# Side-chain swaps in a minibinder against a gammaproteobacterial glutathione transferase

Target, glutathione transferase from Gammaproteobacteria: MSNVTLYGFPLSTYVRTARIALAEKGVSYEHLPFEPNTDDMLAVNPTGKVPAFKHGDFVLYETLAITNYIDQAFDGPALQPADAKERAIMNQWISYINAYIFPVMVHEIVLFRFEILPMDQSVIDEAIPKTKEQLTLLEQTLSANDYLAGSTASLADYFLYPILAYLGMVPEASLLTDYPGVSAWKARMEEKSSVTESAPAF

Starting binder: SKISREEFKELIRELFREFFKEFREARKSGGSPLSGKDVRREFKKKIKENKDFSDEYLDEAKAALRLFLMFLFQ

Backbone model:
């Protein structure tokens, strides 16, 4: 009896990261699709953000904390490299993804293309060179390695994939054609059952 | 004088563009972004200033506000 609950609306990229981690570990869980800043969500996360997580009486929030706990608390494949340098590279990527990639690709491109924000082409236009800079940095690693921290997938890849899945659904997906290492990585991620099982229902 | 559906939609679009602009500027400067509470308060203020529209338009604007808050403040 896992007695595991994941809280947060399915279309959140960070909720998907947690779902990928749970799927990689083969953990059964209940998914409650609470929306940010609702009373239900605030009861399990004082910041009101998604996701939140519960295992028995243990309640936790912040996607990085949640995925680290999932990695250590449940049997299954390791989600983080054991090697200190590889783990450092994983964490460097996670920090960069959360601080720079998510605000640009999601907030400044995807949300406009999904019509969640009223279209403002000037914001997208300003985001394009930032996105190219980020894809160039990713390409330097992914042309030489199968995954962000080495030869096997780690939490860094699971943080990145939901973002690039959404970017791949909008016209700016055409940018990816100039980055074959990133494109190959995305296809490799899409072969994983944890990735297909975690796809949000539309 | 009553505003049209299209005039109301544009008023709401401009309000959300202003909210996003402030959110982005706060992020760039390391300042505090607008909270979801601030966004709701300014939305209500704008609606109160422009009461000459149908209830159907308001329902549509509220649905748009819900999505804005859900995805931008996730």

All structures and outcomes described here are computed, and none comes from a binding experiment.

## Around the target's His107 and Pro118

The first step is Leu72→Gln in binder helix 3, where the leucine rests against the target's His107. The variant ranks far worse than the starting design. No reliable bound arrangement emerges, which suggests that a polar amide cannot replace this nonpolar contact.

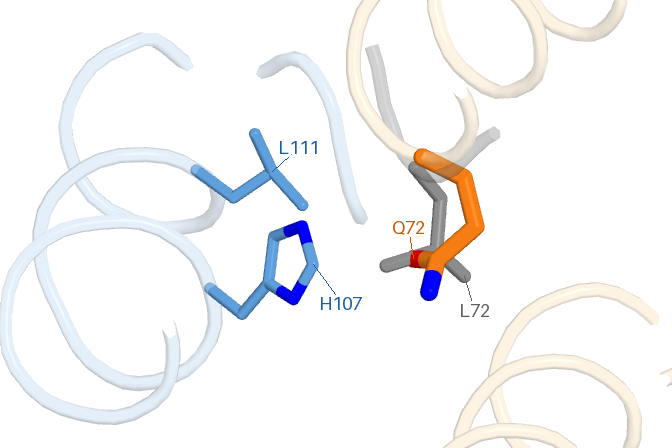
Leu72→Gln near the target's His107 and Leu111, with the old side chain in gray, the new one in orange and target residues in blue. Only one of the repeated predictions is pictured each time, with dashes for its possible hydrogen bonds; the discussion ignores those that don't recur across predictions.

Phe20→Tyr, in binder helix 1, alters a ring that lies against the target's His107, Phe112, Leu117 and Val123. The modelled interface deteriorates. Tyrosine hydrogen-bonds to the His107 backbone and keeps the other contacts, but the binder's Arg17 loses its hydrogen bond to the backbone of target Met119. Accommodating a hydroxyl in this largely nonpolar patch may cost more than the new bond returns.

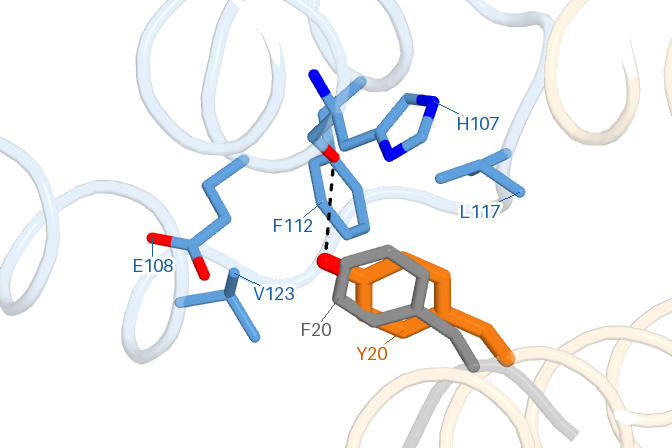
Phe20→Tyr with the target's His107, Glu108, Phe112, Leu117 and Val123.

Arg17→Val replaces the helix 1 residue that makes that bond to Met119. This design is inferior by the score. Valine touches the target's Pro118 and the binder's Arg40 picks up polar contacts with target Glu35 and Pro36, while binder Phe16, Phe20 and Met70 each give up some packing. The likely cost is the Met119 bond, which valine's side chain cannot make.

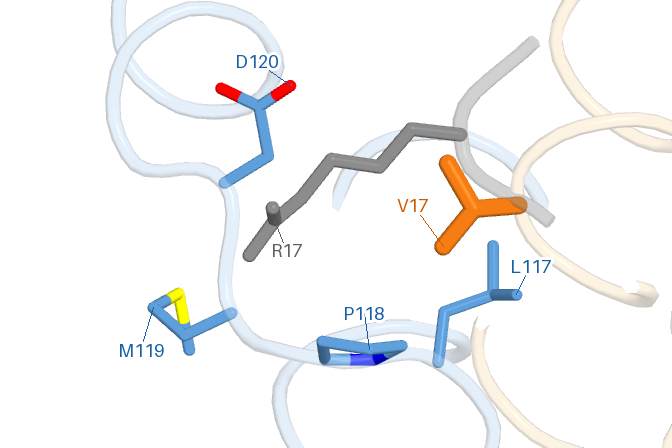
Arg17→Val with the target's Leu117, Pro118, Met119 and Asp120.

Next door, Phe16→His changes a ring that leans on the target's Pro118. It ranks worse, so the starting design remains the running best. Histidine still touches the proline, but a smaller, more polar ring probably makes a poorer partner for it.

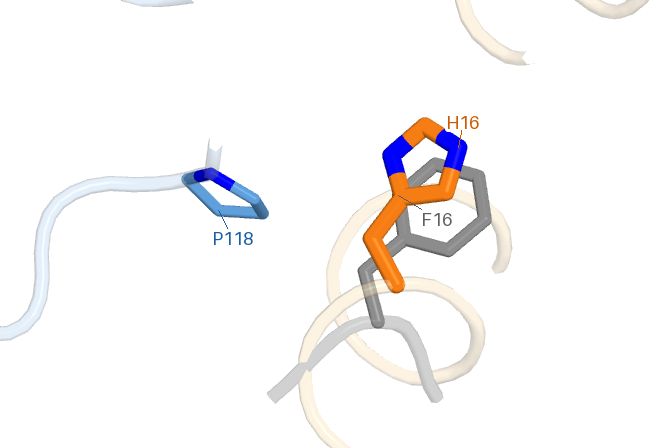
Phe16→His beside the target's Pro118.

## The binder's C-terminal region and helix 1

Gln74→Tyr falls on the binder's terminal residue, which contacts the target's Phe9, hydrogen-bonds to Ser12 and pairs backbone to backbone with Val50. The result is far inferior by the score. The complex cannot be modelled with confidence, perhaps because a rigid ring cannot reproduce glutamine's hydrogen-bonding geometry.

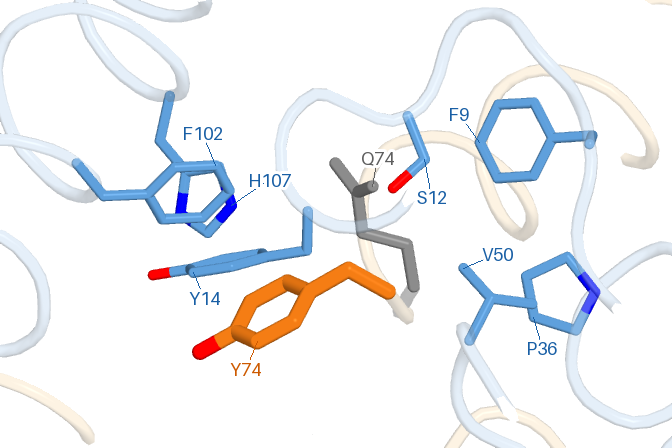
Gln74→Tyr, laid onto the earlier design's pose, with the target's Phe9, Ser12, Tyr14, Pro36, Val50, Phe102 and His107.

Lys28→Asn concerns a helix 1 residue with no lasting target contact. The ranking is essentially unchanged, and the swap is not kept. Asparagine also stays clear of the target, which probably explains the indifference.

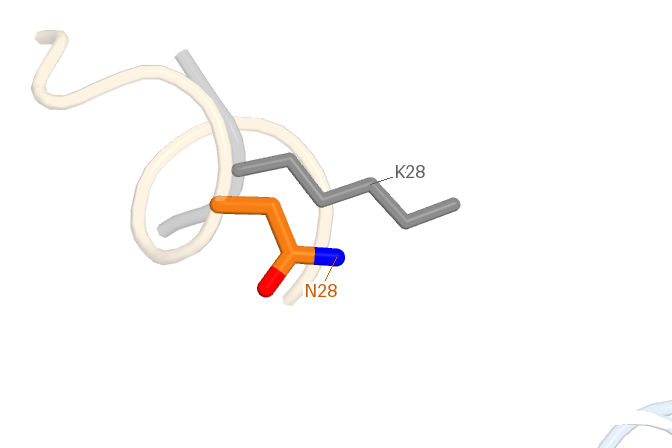
Lys28→Asn, with no target residue close enough to be drawn.

In helix 3, Phe71→Tyr modifies a ring set among the target's Phe9, Leu11, Leu111 and Ile116. The swap is predicted to destabilize the complex. Tyrosine keeps the same neighbours, so the likely penalty is a hydroxyl left in hydrophobic surroundings without a hydrogen-bond partner on the target.

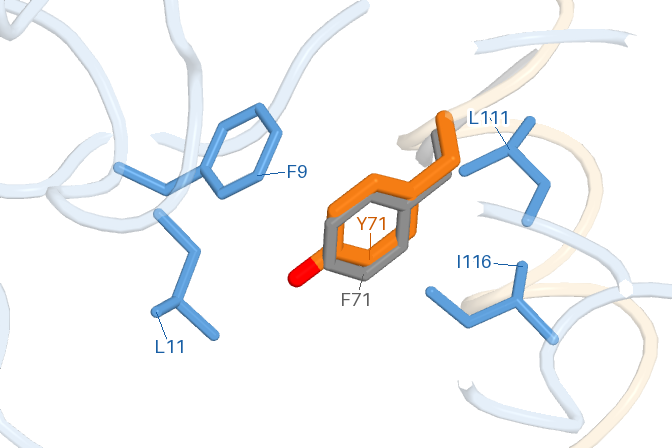
Phe71→Tyr with the target's Phe9, Leu11, Leu111 and Ile116.

Phe68→Met, a turn earlier in the same helix, replaces a ring that sits against the target's Leu117. The modelled interface improves, and this design becomes the running best. Methionine retains the Leu117 contact, and the binder's Leu67 now reaches target Ile116. A flexible hydrophobic chain may let the helix settle more closely on this loop. The Leu67 contact alone is no guarantee, since it also appears with Arg17→Val.

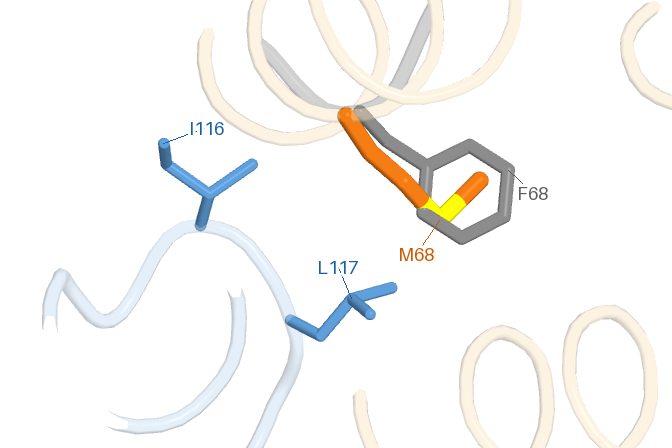
Phe68→Met with the target's Ile116 and Leu117.

With Met68 in place, the following step is Gln74→Leu. Here the glutamine touches the target's Phe102 as well as Phe9, and still bonds to Ser12 and Val50. The variant ranks far worse than the running best. Leucine preserves the packing but neither hydrogen bond, and the binder's Arg17 bond to Met119 and Leu72 contact with His107 also disappear. Together with the tyrosine result, this suggests that filling the site is insufficient without the amide.

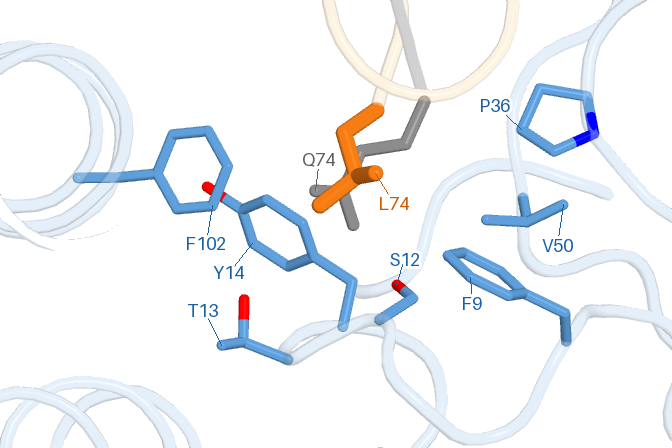
Gln74→Leu with the target's Phe9, Ser12, Thr13, Tyr14, Pro36, Val50 and Phe102.

## The binder's arginines and position 72

Arg17→Tyr exchanges a side chain that, in the running best, lies on the target's Pro118 while bonding to the Met119 backbone. The modelled interface deteriorates sharply. No dependable placement of the binder is found. Like valine, tyrosine probably cannot match arginine's long, flexible reach to that backbone.

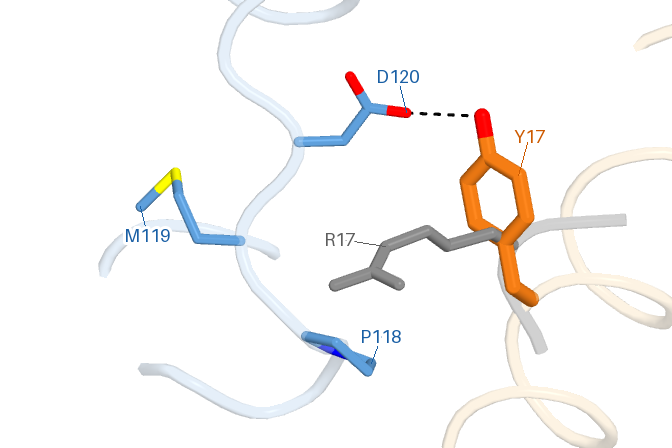
Arg17→Tyr with the target's Pro118, Met119 and Asp120.

Leu72→Asn puts a short amide where the binder's leucine meets target His107. By the score it is far inferior. The binding mode is uncertain, as with glutamine, so shortening the amide does not appear to make up for the lost hydrophobic surface.

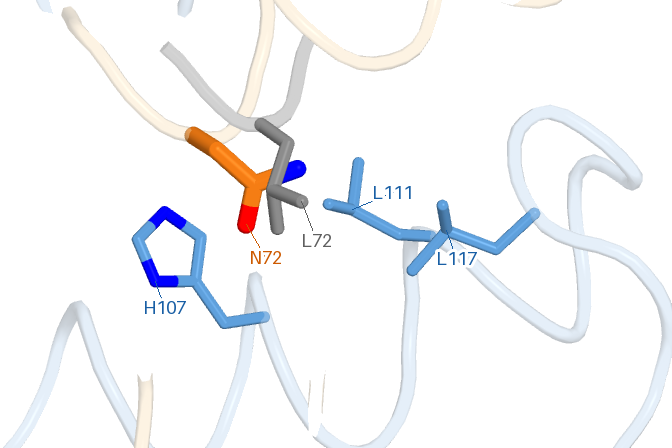
Leu72→Asn with the target's His107, Leu111 and Leu117.

Arg66→Val, in helix 3, replaces the binder's salt-bridge partner for target Glu35. It is predicted to destabilize the complex greatly. Valine only grazes Glu35, and the hydrogen bonds from binder Arg17 to Met119 and from Gln74 to Val50 are lost too. New contacts by the binder's Arg24 and Leu72 do not compensate. The salt bridge may help hold the whole binder in register.

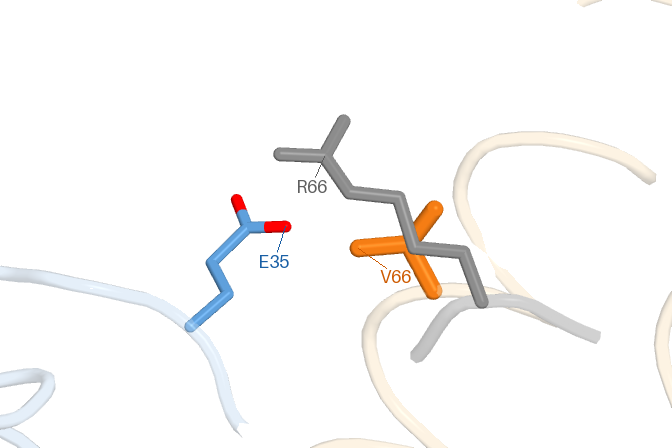
Arg66→Val beside the target's Glu35.

Leu72→Asp introduces a negative charge at the leucine's contact with target His107. This step ranks far worse, leaving the Met68 design as the running best. The prediction settles on no trustworthy complex. Because neutral amides fare similarly, the common cause is probably polarity in place of a hydrocarbon side chain, rather than charge alone.

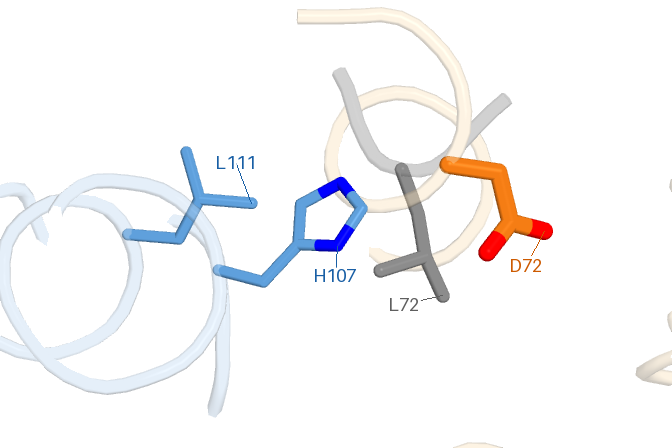
Leu72→Asp, laid onto the earlier design's pose, with the target's His107 and Leu111.

## The N-terminal parts of helices 1 and 3

Arg13→Asp reverses the charge of a helix 1 residue that touches the target's Pro118. The design is superior by the score and becomes the running best, carrying both Asp13 and Met68. Aspartate touches the same proline, so the contacts do not explain the gain.

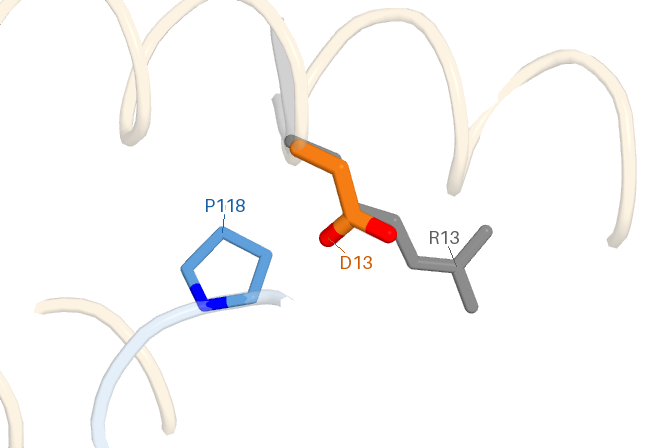
Arg13→Asp beside the target's Pro118.

Tyr57→Gln changes a helix 3 residue that has no persistent contact with the target. The variant ranks worse and is set aside. Glutamine makes no such contact either, although binder Leu72 gains packing on target Leu111 and Gln74 bonds to the Thr13 backbone. These additions do not account for the decline; the tyrosine may instead support the binder's own fold.

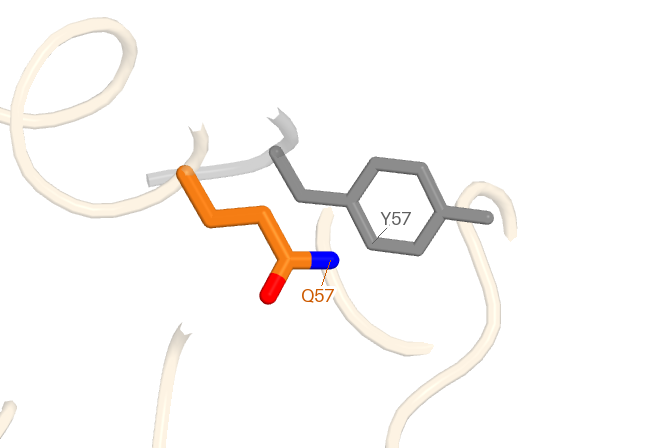
Tyr57→Gln, with no target residue close enough to be drawn.

## The resulting complex

The overall best design carries Phe68→Met and Arg13→Asp. It ranks far better than the starting design, and its interface is predicted with confidence.

Final binder: SKISREEFKELIDELFREFFKEFREARKSGGSPLSGKDVRREFKKKIKENKDFSDEYLDEAKAALRLMLMFLFQ

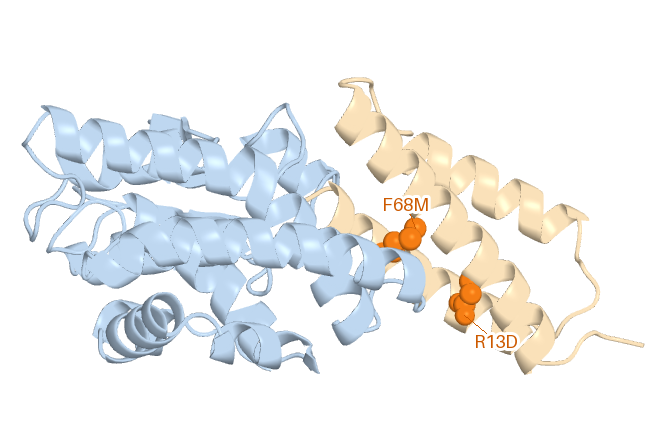
The whole final complex, with the target in pale blue, the binder in pale orange and the side chains that differ from the start as orange spheres.

## What this target wants from a binder

The predictions favor a hydrophobic centre built from both contacting helices. Binder Phe20 covers the target's His107, Phe112, Leu117 and Val123, Phe71 fits among Phe9, Leu11, Leu111 and Ile116, and Phe16 rests on Pro118. Plain phenyl rings are preferred to tyrosine at 20 and 71 and to histidine at 16. Position 72 appears to need a nonpolar side chain such as leucine against His107, and amides or aspartate should be avoided there. Against Leu117, position 68 does better with flexible methionine than with phenylalanine.

Around this centre, the predictions favor keeping specific polar anchors: Arg17 for the target's Met119 backbone, Arg66 for Glu35, and Gln74 for Ser12 and Val50. Every aliphatic or aromatic replacement tried at these positions ranks worse. The binder's Lys21, Arg24 and Arg27 also form modelled salt bridges with target Asp120, Glu126 and Glu108, respectively, though no swap tests them.

Position 13 favors aspartate over arginine for reasons that remain unclear. Away from the target, position 28 tolerates asparagine, whereas Tyr57 is better retained, so a residue without target contacts is not necessarily free to change.